User: The target is a Rha family transcriptional regulator.

Target sequence: MEDFLRAIHNAVKDAGASNIAEKMGLSHVSLLQRANPDNDAHKLTVNHLHQILQFTEDMRILEVLANRFGFDLVAKERPEATGMDRAMLSFSKEMAEVTLEVHKAMADGRICQIEKQAIRREIAEARVSLDQLEESVKVA

Starting binder: SKEREKKIEDKLKEIAKMFSKGPDIEELVEALELLVELVKESAKESGDSDEDDEEIVEELMNLVVELRAIFEEYLKKKKS

Structure prediction before any mutation:
């Protein structure tokens, strides 16, 4: 826990506490008090943590937390953007495949384990297409 | 139960047609929401819902939330 709180403190200091406080709508003093791991009187909320991550872009905070629980932080590999029409068509196609798998699974009035795994596999493919649609909107 | 099975099949055919109409993001959101509701209804009615059923519903719901956010971002860009 302390190494996580220390990472938050360092991220605020390295990015410039006055600048980050202004973006968060806090006073310079209030931010430093909340980001101080030795200060029990002031607490950092989850919303404050989200804003600190957003404005500092310092991923050491997430790395420390992930490592504490036995995981590595890995940046997502994002699909490349494409044209909006192509991206929407791709997602529509994948969702039709999900719908087909659901239809096949429901033909006998219940979904068996093999059918559930097939549905989840198609959903995973649809998620990749959704990520591509998201990237495509960003550059559109 | 034959009536219930036909009703589910008809709804799934309608949803598939919505996805096949072509790329309209608003219609994709509507179709996905209908699919989520159908899966929730089917799992509830079977009475043997388990963790995998809940995970499938949750995964589909996550697609809805993300698609809605993408739709809102797209609409903002068209207005600018």

All structures and binding outcomes here are computed predictions, with nothing measured in an assay.

Do binder mutations F19L and I56H reduce predicted affinity for the target?

Expert: Yes, they reduce it. L19 keeps the helix 1 packing on target M95 and A96. In helix 3, H56 hydrogen-bonds to the target's K116 backbone but leaves R120, as do binder E55 and E59. Losing that charged patch may be the cost.

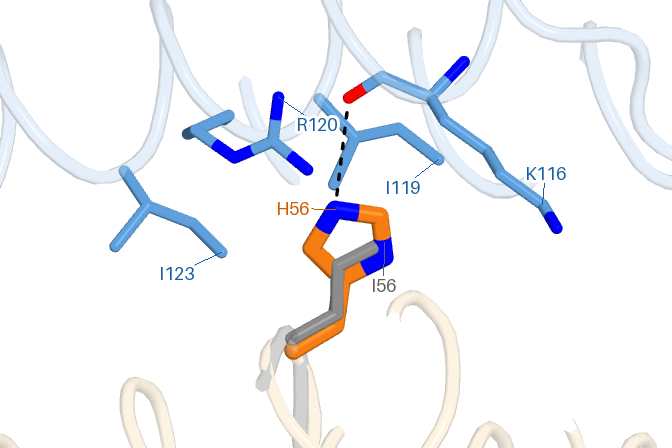
I56H beside target K116, I119, R120 and I123, with the old side chain gray, the new one orange and target residues blue. Each close-up shows one of several predicted models, with close polar atoms joined by dashes; only those that persist from model to model count as bonds in the text.

User: Is the S20N, L35R, I56L variant predicted to bind worse than the running best?

Expert: Yes, far worse. No reliable complex emerges, so there are no new contacts to read. Binder position 35 faces target M95, V98 and T99, where burying arginine's charge could be costly, but any of the three mutations may contribute.

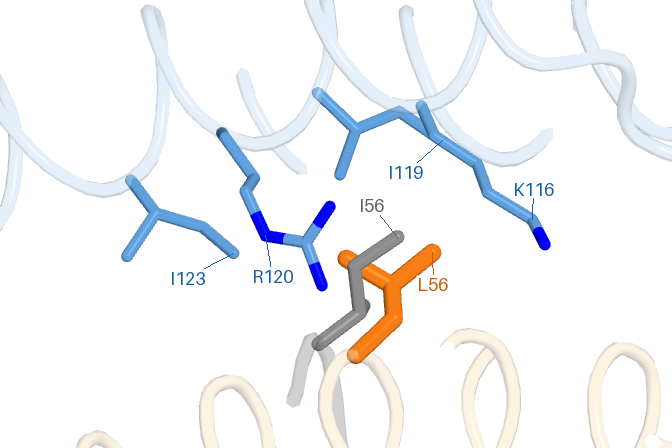
I56L with target K116, I119, R120 and I123.

User: Does L35F, D52E, L63M show enhanced predicted affinity?

Expert: Yes, enhanced, and it becomes the running best. In helix 2, L35 only grazes the target, whereas F35 packs against its M95, V98, T99 and V102. Flexible M63 trades target M95 for F91 and A126, keeping R127 and L130. E52 retains the salt bridge to target R120. Fuller hydrophobic packing plausibly helps, though no single mutation can claim the gain.

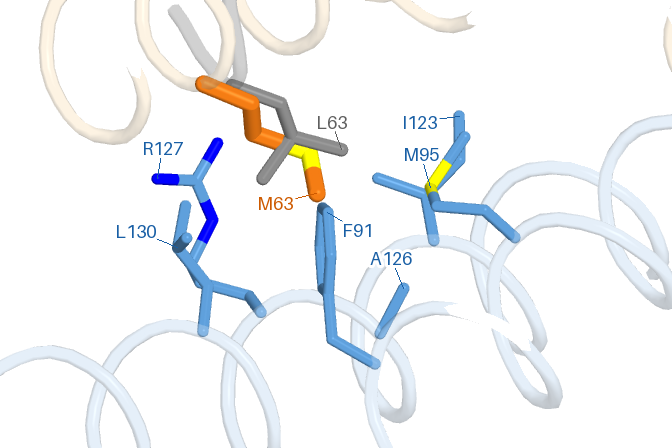
L63M among target F91, M95, I123, A126, R127 and L130.

User: Do F19W and L28F lower the computed affinity?

Expert: Yes, they lower it. W19 lies on target L89 and S92, abandoning the M95 and A96 that F19 covers. F28, in helix 2, keeps target S92 but loses M88. Two enlarged side chains near the same spot may crowd each other.

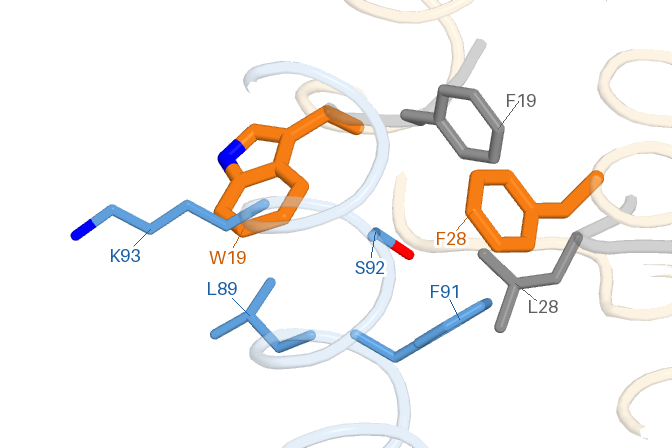
F19W and L28F near target L89, F91, S92 and K93, with the old binder overlaid on the new pose.

User: Is A16F, L28F, L67W a worse binder in the prediction?

Expert: Yes, worse, and the binder shifts on the target. W67, in helix 3, adds target L133 to its F91 and L130 contacts, but F16 and F28 make only glancing contact, and F19 loses target M95. The extra bulk seems to displace the helices.

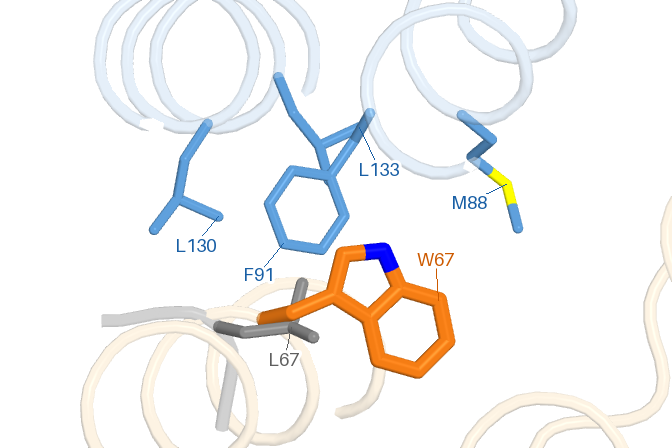
L67W with target M88, F91, L130 and L133.

User: Is affinity expected to rise with K13L, I25L and I70L?

Expert: No, it's comparable, so the running best stays. L13 settles against target H103, which K13 hardly reaches. L25 still covers target M88, and L70 still covers L133, E134 and V137, suggesting that either aliphatic shape serves at those two sites.

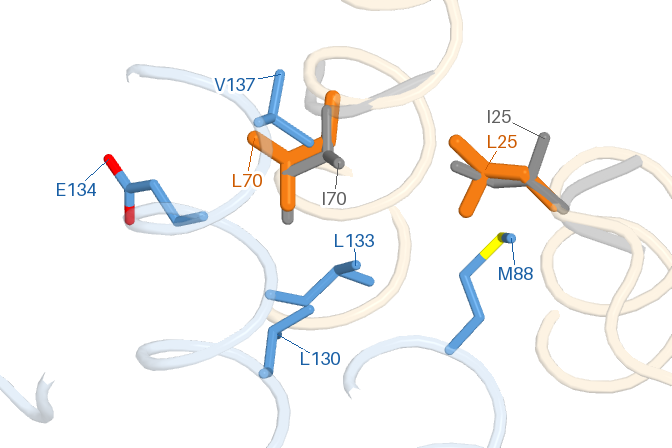
I70L and I25L with target M88, L130, L133, E134 and V137.

User: Do A16H, L60Y and E66W reduce modelled affinity?

Expert: Yes, greatly. H16 gains target A96 and L100, and Y60 extends from target I123 to M95 and V98. Binder F35 loses those last two, as though tyrosine takes its place. W66, in helix 3, rests on target R127 but cannot form glutamate's salt bridge with it.

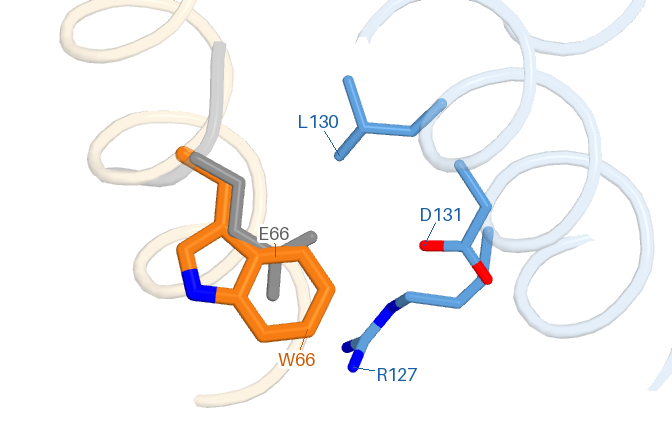
E66W beside target R127, L130 and D131.

User: Is L12G, L28F, D53L predicted to be worse than the running best?

Expert: Yes, worse. Glycine removes the helix 1 packing on target V102 and H103, and may loosen the helix. L53 exchanges a salt bridge to target K116 for contact with I111. F28 moves from target M88 to F91, and F19 slips off M95 and A96. L28F recurs in these setbacks, though never alone.

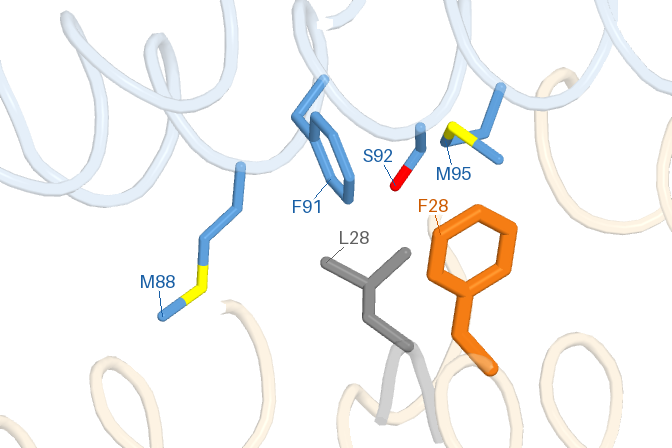
L28F with target M88, F91, S92 and M95.

User: Do K13L and F35L enhance computed affinity?

Expert: No, it's comparable. L13 again packs on target H103, while L35 merely brushes the M95, V98 and T99 that phenylalanine covers. Either the effects offset each other, or the ring matters less than its contacts suggest. F35 stays.

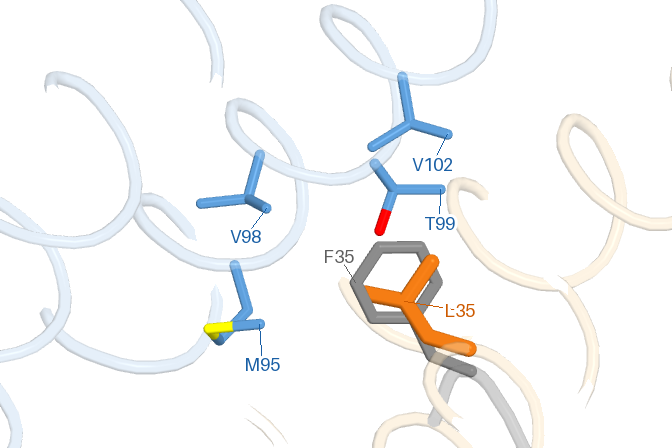
F35L facing target M95, V98, T99 and V102.

User: Do F19W and E45L reduce predicted affinity?

Expert: No, they raise it, giving a new running best. W19 keeps phenylalanine's packing on target M95 and A96 and its backbone hydrogen bond with S92, and adds a hydrogen bond to T99, something an indole NH makes possible. Position 45 has no lasting target contact either way, so tryptophan is the likelier cause. Its earlier setback may reflect the pairing with F28.

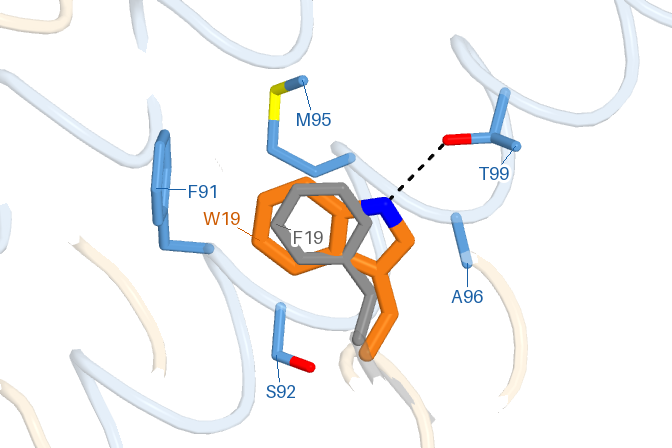
F19W with target F91, S92, M95, A96 and T99.

User: Is S42N, L67F expected to bind worse?

Expert: Yes, far worse. N42 touches target M106 as serine does. F67 reaches beyond target F91 and L130 to M88 and L133, while binder W19 loses its hydrogen bonds and P23 leaves M88. As with W67, a ring here may disturb the neighbouring packing.

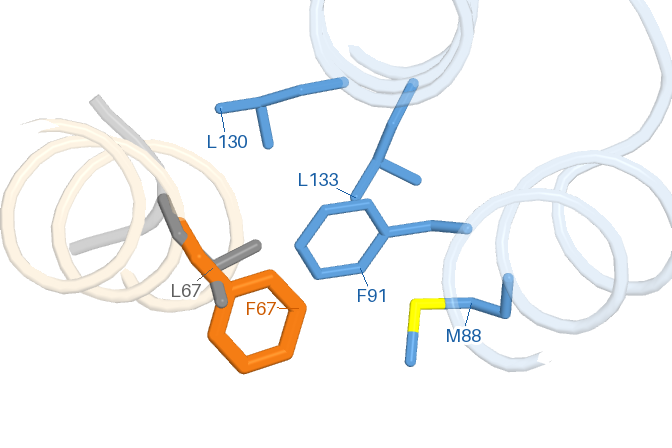
L67F among target M88, F91, L130 and L133.

User: Does I25L, S46G, E59L show enhanced affinity in the prediction?

Expert: No, comparable. L25 keeps target M88, and loop position 46 stays clear of the target. L59 swaps a salt bridge to target R127 for packing on I123, apparently an even trade.

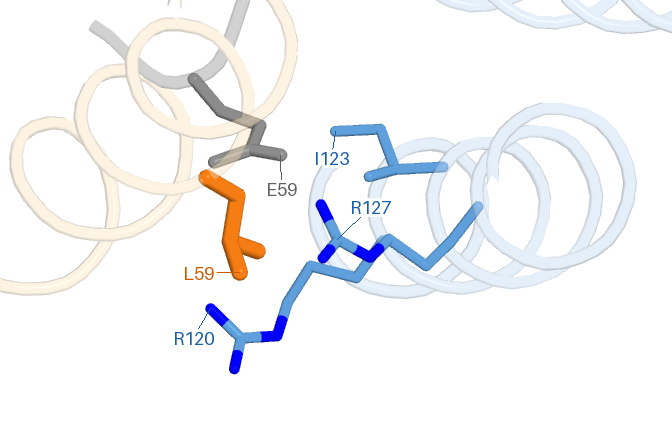
E59L near target R120, I123 and R127.

User: Do D53Q and I56Q cost any predicted affinity?

Expert: No, they leave it about as is. Q53 gives up the salt bridge to target K116, and Q56 moves from target K116, I119 and R120 to I123. This end of helix 3 seems to tolerate neutral polar side chains.

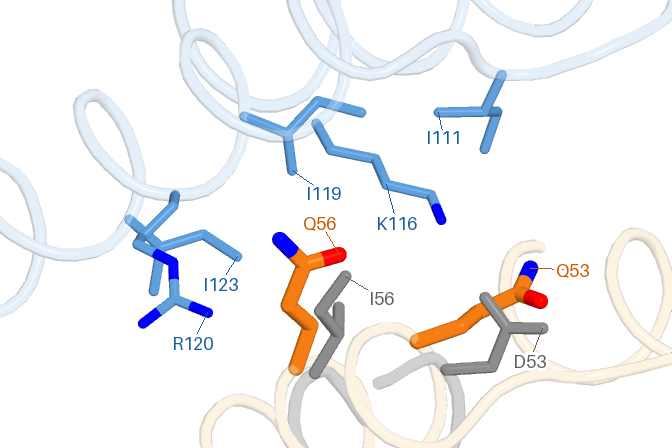
I56Q and D53Q with target I111, K116, I119, R120 and I123, the old binder overlaid on the new pose.

User: Is E52M, I56K, E66K computed to bind worse than the running best?

Expert: Yes, worse. M52 loses the salt bridge to target R120 and the hydrogen bond to Q113, and K56 retreats from target K116 and R120. K66 pairs with target E134 but sits near the like charges of R78 and R127. Making the binder more positive probably suits this basic stretch poorly.

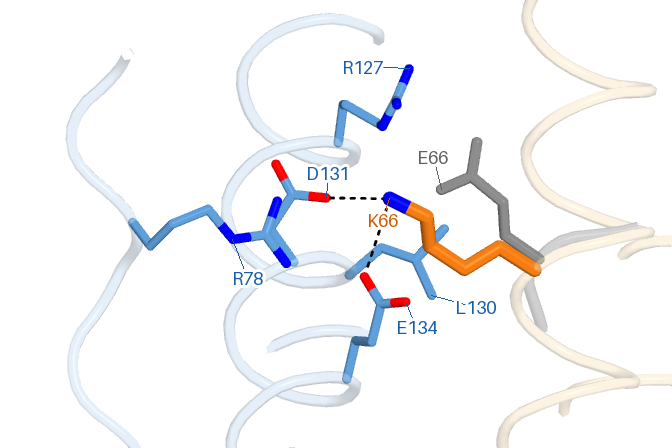
E66K with target R78, R127, L130, D131 and E134.

User: Do E9D and Y74W improve predicted affinity?

Expert: No, it's comparable. The shorter D9 keeps the hydrogen bond to target H103 but not the packing. W74, late in helix 3, adds target A140 to M84 and V137, without evident benefit.

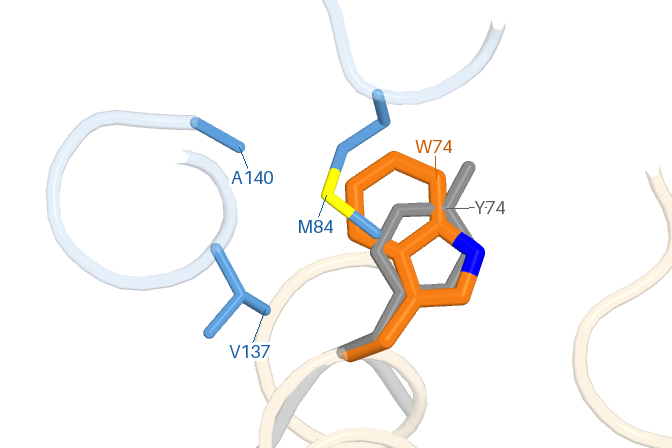
Y74W beside target M84, V137 and A140.

User: Do D50Q and E55A reduce the modelled affinity?

Expert: No, it's essentially unchanged. Loop residue 50 loses its salt bridge to target K116, and residue 55 its bridge to R120. Binder D53 and E52 still pair with those residues, which may make the lost bridges redundant.

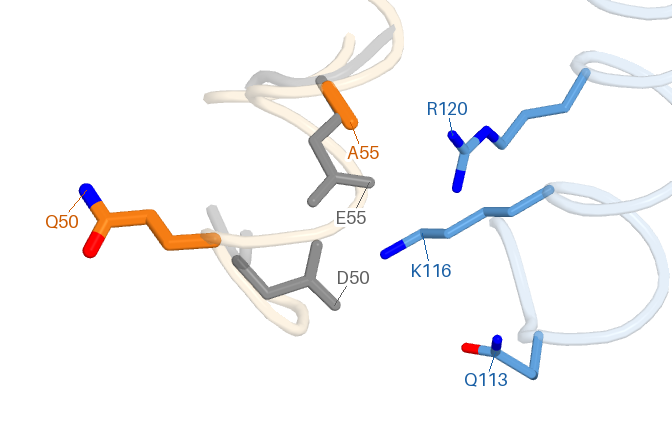
E55A and D50Q near target Q113, K116 and R120.

User: Is the L28Q, S46D variant predicted to be worse?

Expert: No, it's better, and becomes the running best. Where leucine packs on target M88 and S92, Q28 hydrogen-bonds to the M88 backbone and to S92. Binder W19 gains target F91, though it loses its backbone bond with S92. D46 only skims target R110. The amide's fit to these polar groups is the likelier explanation, although D46 could add some charge attraction.

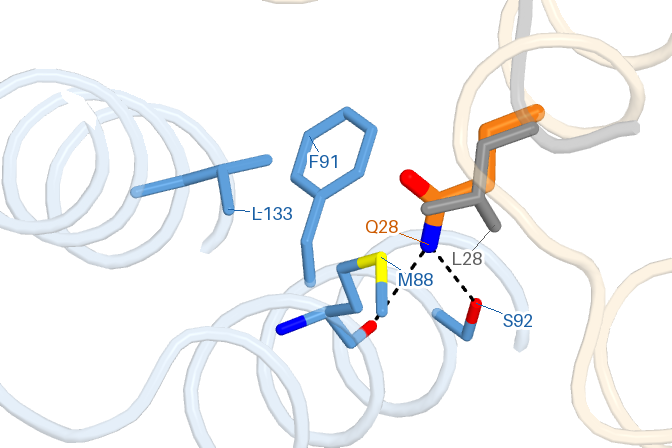
L28Q with target M88, F91, S92 and L133.

User: Does L32I, E66M show enhanced computed affinity?

Expert: No, it's sharply diminished. I32, in helix 2, keeps target M95 and adds F91. M66 packs on target Q54, L130 and E134 but forfeits the R127 salt bridge. Every replacement of E66 loses that bridge and fares worse, suggesting it matters, though each comes with other mutations.

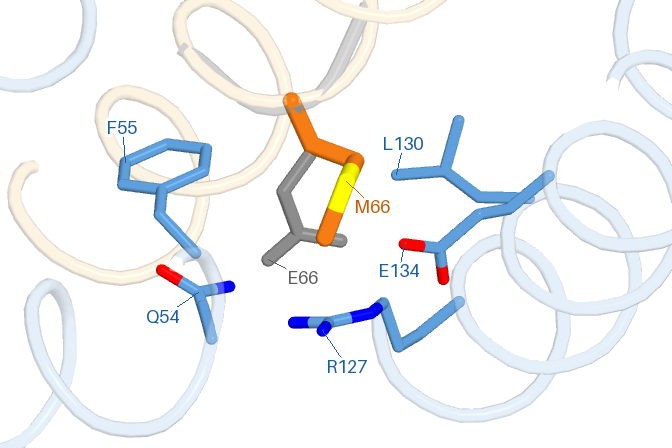
E66M with target Q54, F55, R127, L130 and E134, the old binder overlaid on the new pose.

User: Do I8L and K13Q reduce predicted affinity?

Expert: No, they leave it much the same. L8 covers target M106 as isoleucine does, and Q13 adds a hydrogen bond to the packing on target H103, with no clear gain.

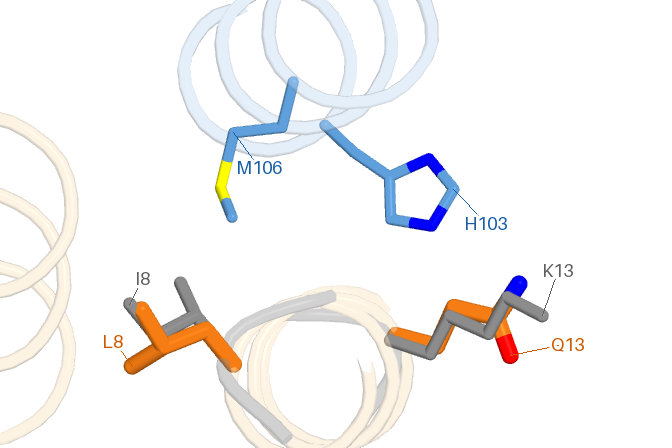
K13Q and I8L beside target H103 and M106.

User: Which design is best overall?

Expert: The one carrying F19W, L28Q, L35F, E45L, S46D, D52E and L63M. It has a confidently modelled interface and is predicted to bind far better than the starting binder.

Final sequence: SKEREKKIEDKLKEIAKMWSKGPDIEEQVEALELFVELVKESAKLDGDSDEEDEEIVEELMNMVVELRAIFEEYLKKKKS

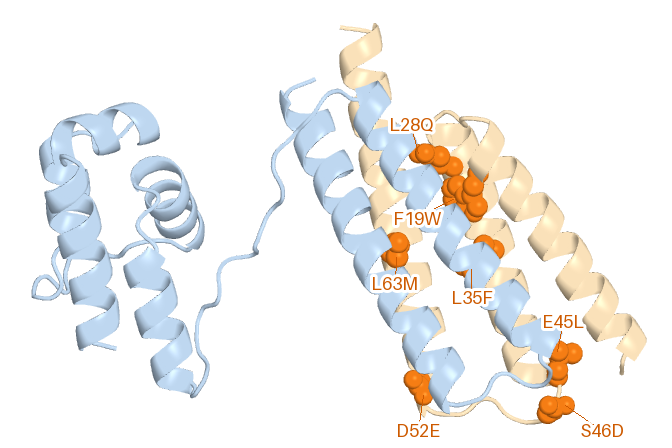
The whole final complex, with the target pale blue, the binder pale orange and side chains that differ from the start as orange spheres.

User: What does this target want from a binder?

Expert: The predictions favor a well-fitted hydrophobic core along two target helices. On one, binder L12 covers target V102 and H103, while W19, L32 and F35 gather around target M95, with W19 also hydrogen-bonding to T99. Leucine at 35 appears tolerable. At the edge, a polar Q28 suits target S92 and the M88 backbone. On the other helix, medium-sized nonpolar side chains at binder positions 60, 63, 67 and 70 cover the strip from target I123 to V137.

They also favor acidic partners for the target's basic residues, particularly E66 for R127, and some negative charge near K116 and R120, although the bridges from binder positions 50, 53 and 55 look dispensable in the combinations tried.

The mutations to avoid, all inferred from variants with several changes, are aromatic rings at binder positions 16, 28, 60 and 67, glycine at 12, arginine at 35, lysine at 56 and loss of the acid at 66. Extra contacts alone do not bring better predicted binding, especially when a larger side chain appears to displace its neighbours.